Nanobody Edits at the Surface of a Bacterial DUF86 Protein

The target was a bacterial DUF86 domain-containing protein: MPRNEDAIRLRHMLEAARAARGYVGSKTREDFFKDNQCRDAVVRCIEVIGEAASRLSQECQTEFPQIPWKNIISMRNRLIHAYYDINIDTVWSTVTEDLPPLITELEKIL

The starting binder was a nanobody: QVQLQESGGGLVQAGGSLRLSCAASGSIYIIGSMGWYRQAPGKQREFVAISRRTGASYAGSVKGRFTISRDNAKNTVYLQMNSLEPEDTAVYYCNVQMLMQEYWGQGTQVTVSA

Modelled complex:
Amino acid sequence: MPRNEDAIRLRHMLEAARAARGYVGSKTREDFFKDNQCRDAVVRCIEVIGEAASRLSQECQTEFPQIPWKNIISMRNRLIHAYYDINIDTVWSTVTEDLPPLITELEKIL
Amino acid sequence: QVQLQESGGGLVQAGGSLRLSCAASGSIYIIGSMGWYRQAPGKQREFVAISRRTGASYAGSVKGRFTISRDNAKNTVYLQMNSLEPEDTAVYYCNVQMLMQEYWGQGTQVTVSA
């Protein structure tokens, strides 16, 4: 049962994850590699997900251990430290492989 | 932290078969992308096979001979290697890509003798 502040942060994660999926849409990997605006939008969504997760209470993280909070928070740190050297394949894999199950888990909580 | 433990390597004669396993632990999250790479002496590490949510992909040199599969309940990926050739001799590495992060196993030696 998430508290009001945690529920807001969880909702921000969910909305950003859905937005990233929406920006990719039905694009192929090749389309994504050519679309700088889409990639920038997706990277920004990933930053929002990690930032919101970093602000969750420890109680919330302990209540939902099926979500890999440390890995999600580390996602944001990777973007900060790799500022101009982001691996496009890694972004693609995150949006296509990792965000769908995250969305499913967040929907169960909210 | 995801930890990867490979097993199943060894010595086999040409034409033989081996099955590699890689178990992922540390995260209870269902990992969407698990795969195999290999590195022969003096060569760069090369892609072998990957299991993604949308299906499996293979390097051309192993297509038809190798099959990747996984047990999601155990977070374990398998590589069934049939019709092995001496050119398949290499250290085989498990790879997991998750949430902007990449993890590698320590590798398992596969040696195919003539």

The site was mostly helical. On the target, a loop bearing Gln66 and Pro68 led into Asn71, Ile72, Met75, Arg78 and Leu79, while a second stretch, from Asp89 to Leu102, mixed acidic, polar and nonpolar side chains. Numbering runs sequentially along each chain, without an antibody scheme. Every structure and effect here was computed, not measured, with outcomes taken from the scoring of predicted interfaces. Each round edited the best design so far, which I'll call the parent sequence.

Round 1 made M98L in CDR3, where the methionine rested against target Asn71. The modelled interface improved, and the edit was kept. Leu98 only grazed target Asn71 and Asp98, while binder Tyr29 gained target Leu102 and binder Leu99 lost target Ile72. The leucine's own contacts did not explain the gain.

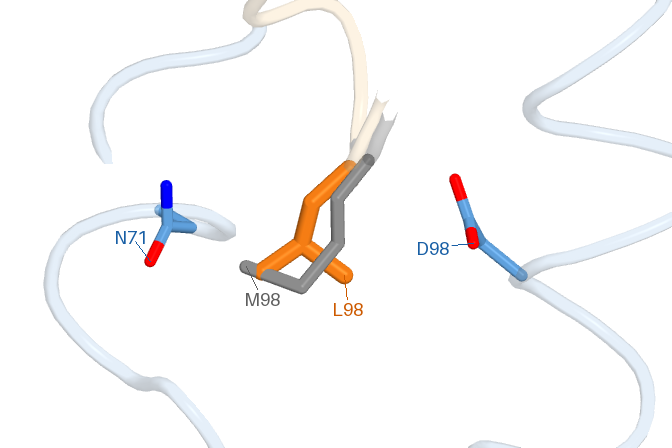
M98L beside target Asn71 and Asp98, with the old side chain gray, the new one orange and target residues blue. Throughout, dashed lines are the polar contacts of just the one model drawn; the discussion ignores those that don't recur across predictions.

Round 2 combined I28N, L99R and Y103N. Ile28 had touched target Gln66, Leu99 lay against target Pro68, Asn71, Met75 and Asp98, and Tyr103 hydrogen-bonded to target Asn71. Predicted affinity was far lower, and the parent sequence stayed. No reliable pose emerged. A charge in the partly nonpolar surroundings of position 99 was one plausible cause among the three edits.

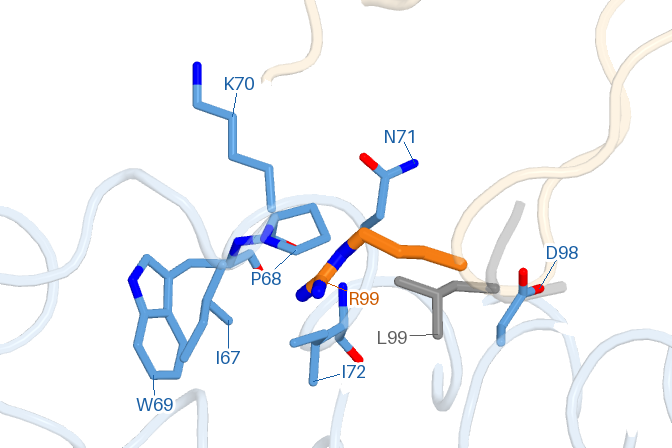
L99R laid onto the parent sequence's pose, near target Pro68, Asn71, Ile72 and Asp98.

Round 3 tried T54G in CDR2, removing a side chain that just brushed target Glu97. Computed binding was essentially unchanged, and the threonine was retained. Glycine made no lasting contact, which suggested there had been little to lose.

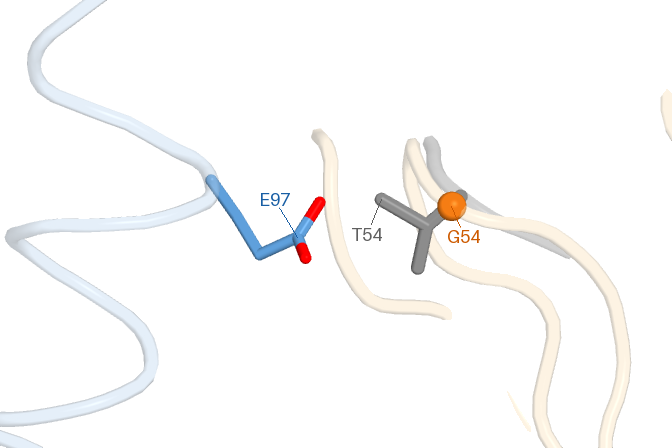
T54G beside target Glu97.

Round 4 brought G32Y, R52N and M100N. Gly32 had skimmed target Glu97 and Asp98, Arg52 leaned on that same glutamate, and Met100 nestled among target Met75, Leu79, Thr90, Val91 and Thr94. The set was computed to be highly unfavorable and was dropped. The binder could not be placed with confidence, perhaps through crowding at 32 or lost packing at 52 and 100.

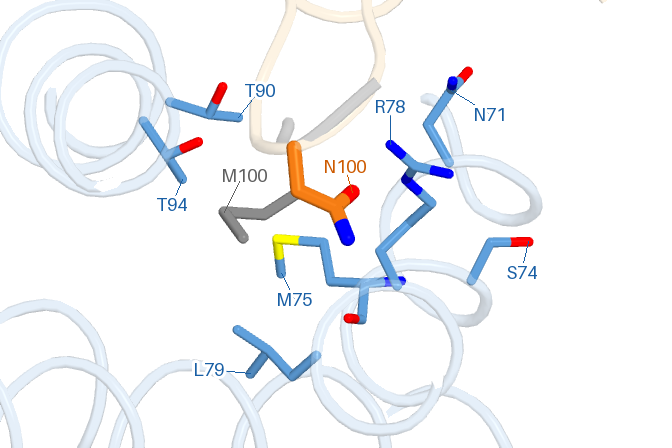
M100N laid onto the parent sequence's pose, near target Met75, Leu79, Thr90 and Thr94.

Round 5 made L99A alone, shortening the side chain that met target Pro68, Asn71, Met75 and Asp98. Computed binding went down sharply, so leucine stayed. The pose became uncertain, probably because a methyl group could not fill the space between those residues.

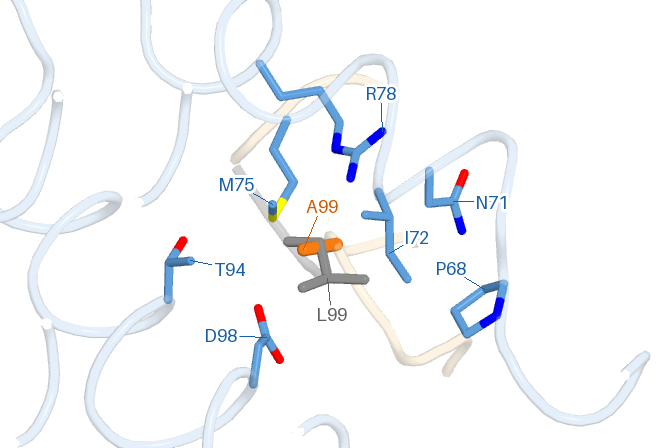
L99A among target Pro68, Asn71, Ile72, Met75 and Asp98.

Round 6 edited the same leucine, with the same neighbors, by L99F. Predicted affinity was higher, and this became the parent sequence. Phe99 preserved those contacts, including a backbone hydrogen bond to target Asp98, and added target Ile72 and Leu102, although binder Met100 lost target Val91. The larger ring apparently filled the pocket more completely.

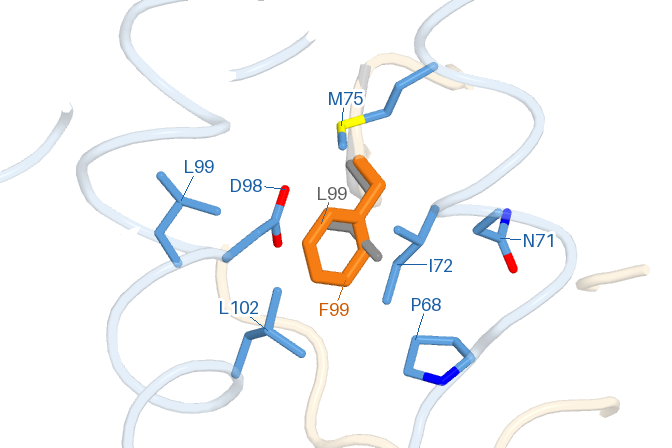
L99F among target Pro68, Ile72, Met75, Asp98 and Leu102.

Round 7 turned to CDR1 with I28K, Y29F and S33T. Ile28 touched target Gln66, and Ser33 lightly met target Ser93 and Glu97. Tyr29 lay on target Pro68, Pro101 and Leu102 and hydrogen-bonded to the target backbone. The trio was superior by the score and was carried forward.

Phe29 held the nonpolar contacts without the hydrogen bonds, so the hydroxyl seemed dispensable. Lys28 and Thr33 made only glancing contact. Elsewhere, binder Arg52 gained a salt bridge to target Asp89 and a hydrogen bond to target Ser93, while approaching the like charge of target Arg29. No single edit could be credited.

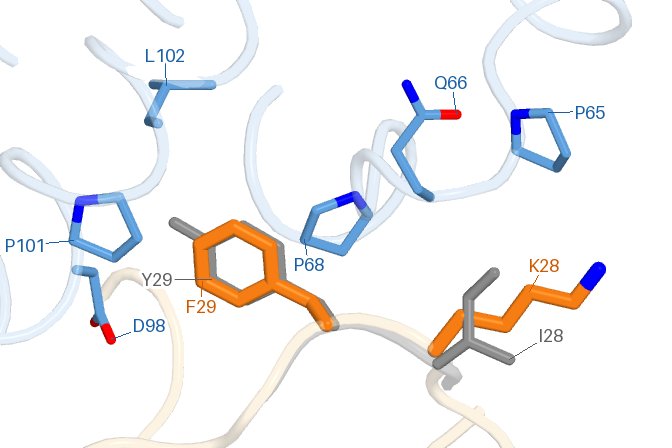
Y29F and I28K near target Gln66, Pro68, Pro101 and Leu102.

Round 8 introduced I30P, S57E and Q101V. Neither Ile30 nor Ser57 had a steady partner, and Gln101 hydrogen-bonded to target Asn71. Computed binding went up, and all three joined the parent sequence. Pro30 now met target Pro101, Glu57 formed a salt bridge with target Arg29, and Val101 lay against target Asn71 and Arg78. Binder Arg52 also reached target Trp92, though binder Gln97 lost its bond to target Ser93. Engaging two idle positions probably helped, and the new acid may have eased repulsion between the two nearby arginines.

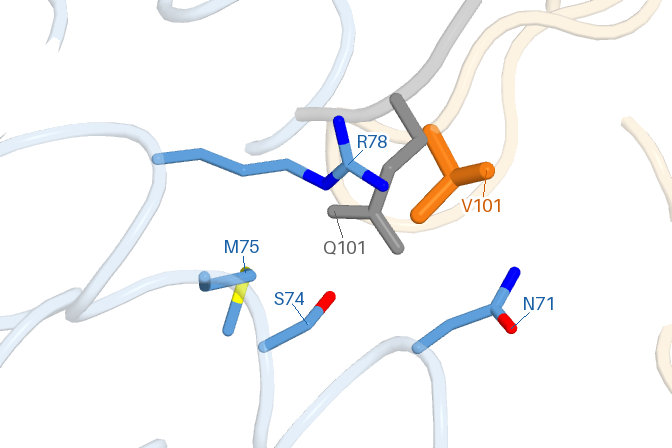
Q101V beside target Asn71, Ser74, Met75 and Arg78.

Round 9 tested M100N by itself, where methionine contacted target Met75, Leu79, Thr90 and Thr94. The modelled interface deteriorated, and the edit was discarded. Asn100 still touched target Met75 and Thr90, with backbone hydrogen bonds to target Arg78 and Thr94, but no longer reached Leu79. A short amide seemed a poor substitute for a long nonpolar chain.

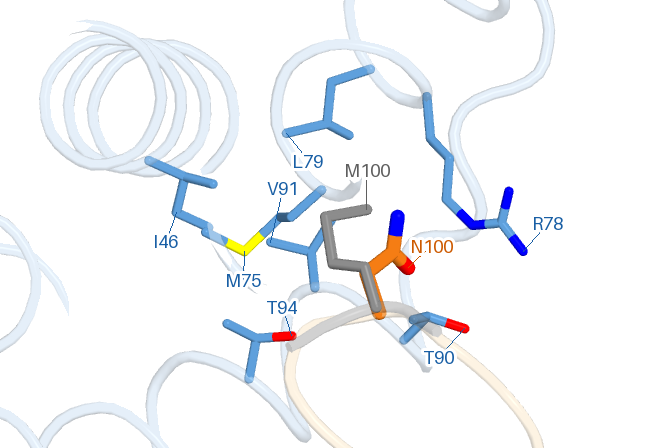
M100N among target Met75, Arg78, Leu79, Thr90 and Thr94.

Round 10 made E57D, M100G and V101E, altering the partner of target Arg29, that same methionine, and the valine against target Asn71 and Arg78. The variant was inferior by the score and was set aside. Asp57 lost the salt bridge, Gly100 made only faint contacts, and Glu101 hydrogen-bonded to target Asn71. Binder Arg52 also parted from target Asp89. Reduced reach at 57 and 100 was a likely cost.

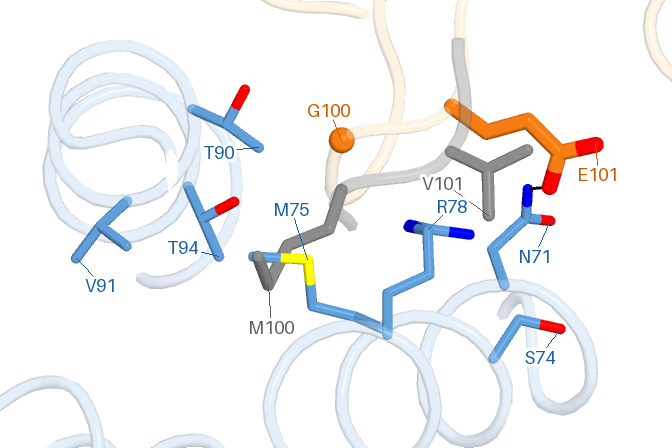
M100G and V101E near target Asn71, Met75, Arg78 and Thr90.

In round 11 came K28N, R52A and M100Q. Lys28 had touched target Gln66, Arg52 engaged target Asp89, Trp92, Ser93 and Glu97, and Met100 filled its usual hollow. Predicted affinity was much lower, and nothing was kept. Asn28 held its contact, but Ala52 retained only target Glu97, and Gln100 only target Thr90. Either of those losses could have been responsible.

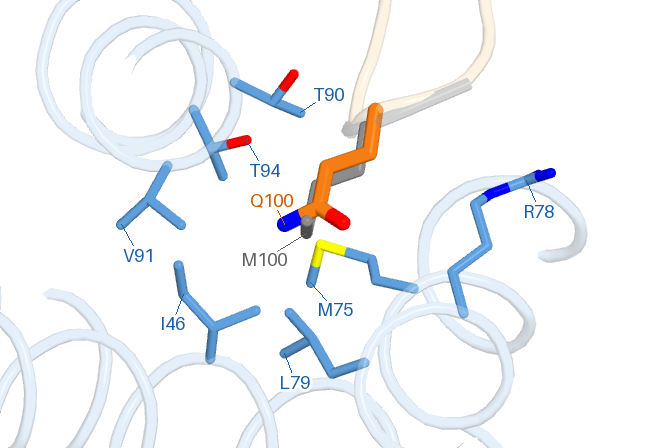
M100Q among target Met75, Leu79, Thr90 and Thr94.

Round 12 changed three CDR3 neighbors: L98Y, F99Y and M100N. Leu98 had rested on target Pro68, Phe99 reached target Ile72 and Leu102, and Met100 reached target Leu79. The modelled interface deteriorated severely, leaving the parent sequence in place. Both tyrosines made contacts, but Tyr99 lost target Leu102, Asn100 lost target Leu79, and binder Phe29 left target Pro101 and Leu102. New hydrogen bonds from 99 and 100 apparently did not repay the lost nonpolar packing.

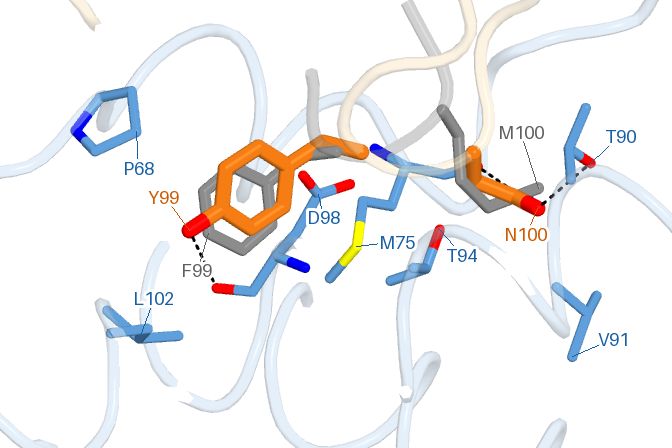
F99Y and M100N near target Pro68, Met75, Thr90, Asp98 and Leu102.

Round 13 tried R53H in CDR2. The arginine lay against target Glu97, with a salt bridge and a backbone hydrogen bond. Predicted affinity stayed about level, and arginine remained. His53 kept the backbone bond and replaced the salt bridge with another hydrogen bond, suggesting that a positive charge was not essential here.

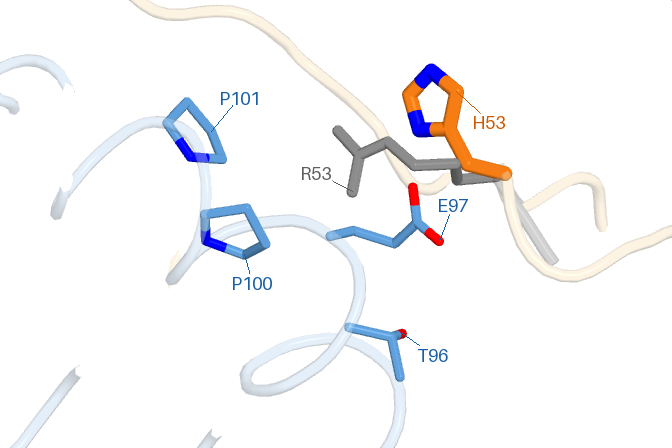
R53H beside target Thr96, Glu97 and Pro101.

Round 14 combined G32T, E57D and F99S. Gly32 had grazed target Glu97, Glu57 paired with target Arg29, and Phe99 occupied its pocket. Computed binding went down steeply, and the set was rejected. Thr32 gained a hydrogen bond to target Asp98, but Asp57 touched target Arg29 without a salt bridge, and Ser99 kept only target Pro68 and Asn71. The emptied pocket was a strong suspect, given the earlier alanine result.

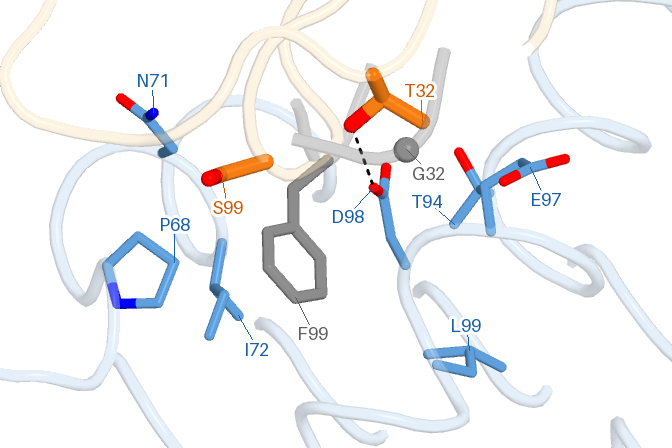
F99S and G32T near target Pro68, Asn71, Glu97 and Asp98.

Round 15 made R53L, T54I and F99N, at residues touching target Glu97, target Thr96 and the pocket, respectively. This variant was far inferior by the score and went no further. With no dependable pose, I can only infer that a small polar residue at 99 again contributed.

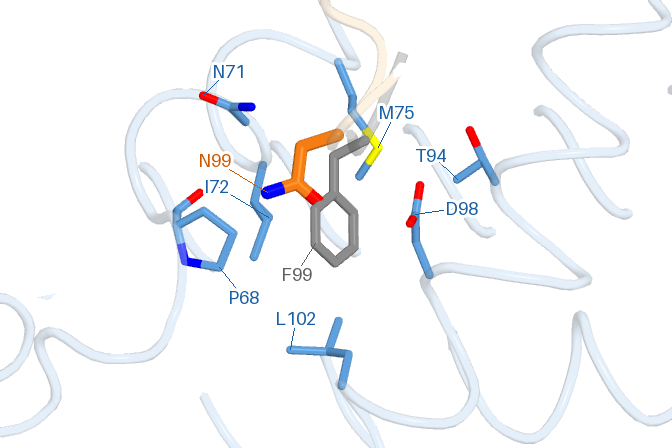
F99N laid onto the parent sequence's pose, among target Pro68, Ile72, Met75 and Leu102.

Round 16 brought T33P, R52Y and Q97E. Thr33 had touched target Ser93, Arg52 held its network around target Asp89, and Gln97 skimmed target Thr90, Ser93 and Asp98. The combination was computed to be strongly unfavorable and was not kept. Pro33 met target Ser93 and Glu97, and the binder's new Glu97 hydrogen-bonded to target Thr90 and Ser93, but Tyr52 retained only target Glu97. Removing a positive charge and adding a negative one probably suited this acidic helix poorly.

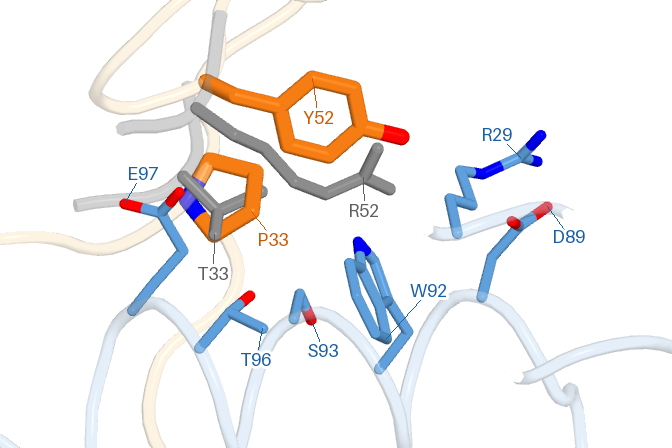
R52Y and T33P near target Arg29, Asp89, Trp92, Ser93 and Glu97.

Round 17 introduced K28T, F29T and L98S. Lys28 had met target Gln66, Phe29 covered target Pro68, Pro101 and Leu102, and Leu98 shared target Pro68. Predicted affinity was far lower, and the parent sequence stood. Thr28 and Ser98 made hydrogen bonds, but Thr29 reached only target Gln66, and binder Pro30 lost target Pro101. Uncovering the proline-rich patch seemed the likeliest cost.

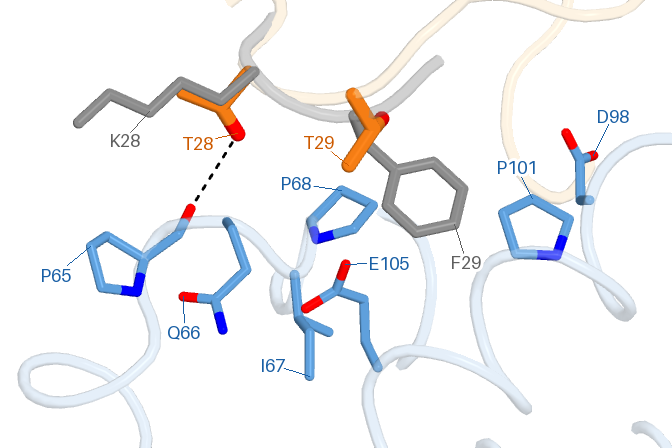
F29T and K28T near target Pro65, Gln66, Pro68 and Pro101.

Round 18 made F29W, E57Y and F99P, changing the ring on that patch, the partner of target Arg29 and the ring in the pocket. The modelled interface deteriorated greatly, and the edits were dropped. There was no trustworthy pose to inspect. Proline lacks both an aromatic ring and a backbone amide hydrogen, which may have mattered at 99, though the other edits could have contributed.

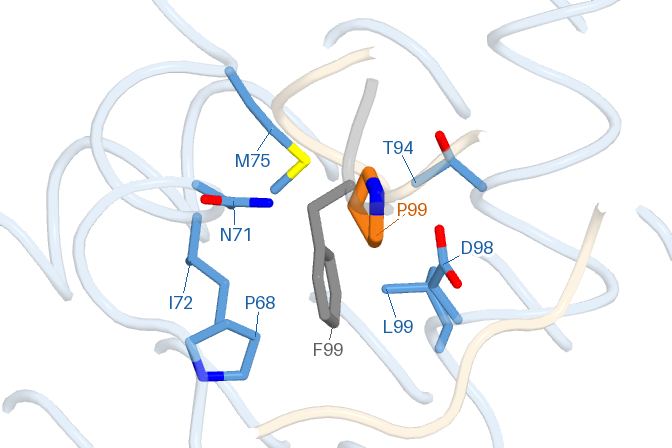
F99P laid onto the parent sequence's pose, among target Pro68, Ile72, Met75 and Asp98.

Round 19 tested T33D, where threonine rested on target Ser93. Computed binding went down, so threonine stayed. Asp33 hydrogen-bonded to that serine but sat close to target Glu97, and binder Arg52 lost its packing against target Trp92 and Glu97. Repulsion between the acids was the probable reason.

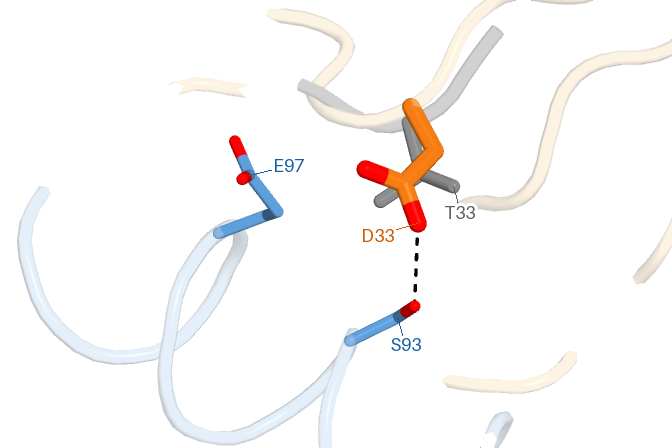
T33D beside target Ser93 and Glu97.

The best design overall came from round 8 and carried I28K, Y29F, I30P, S33T, S57E, M98L, L99F and Q101V. It was far superior to the start by the score, with a confidently predicted interface.

Its sequence was: QVQLQESGGGLVQAGGSLRLSCAASGSKFPIGTMGWYRQAPGKQREFVAISRRTGAEYAGSVKGRFTISRDNAKNTVYLQMNSLEPEDTAVYYCNVQLFMVEYWGQGTQVTVSA

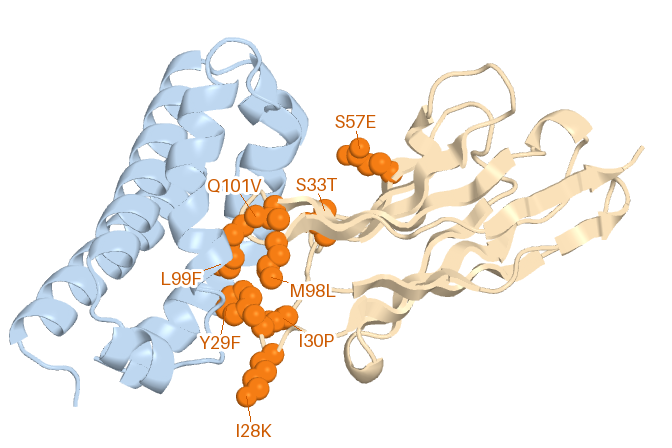
The final complex, with the target pale blue, the binder pale orange and side chains that differ from the start as orange spheres.

So what did this target want from a binder? The predictions favored a nonpolar core in CDR3, with the clearest evidence coming from single edits: phenylalanine at 99 between target Pro68, Ile72, Met75 and Leu102, methionine at 100 reaching target Leu79, and leucine at 98. On the less direct evidence of combined edits, they favored Phe29 and Pro30 over the target's prolines, Val101 against target Asn71 and Arg78, Arg52 paired with target Asp89, and a glutamate at 57 long enough to pair with target Arg29. Binder positions 53 and 54 each tolerated a substitution.

The predictions argued against small or polar side chains at binder positions 99 and 100, and probably 29, and against an acid at 33 beside target Glu97. In these models, added hydrogen bonds repeatedly failed to make up for lost nonpolar packing.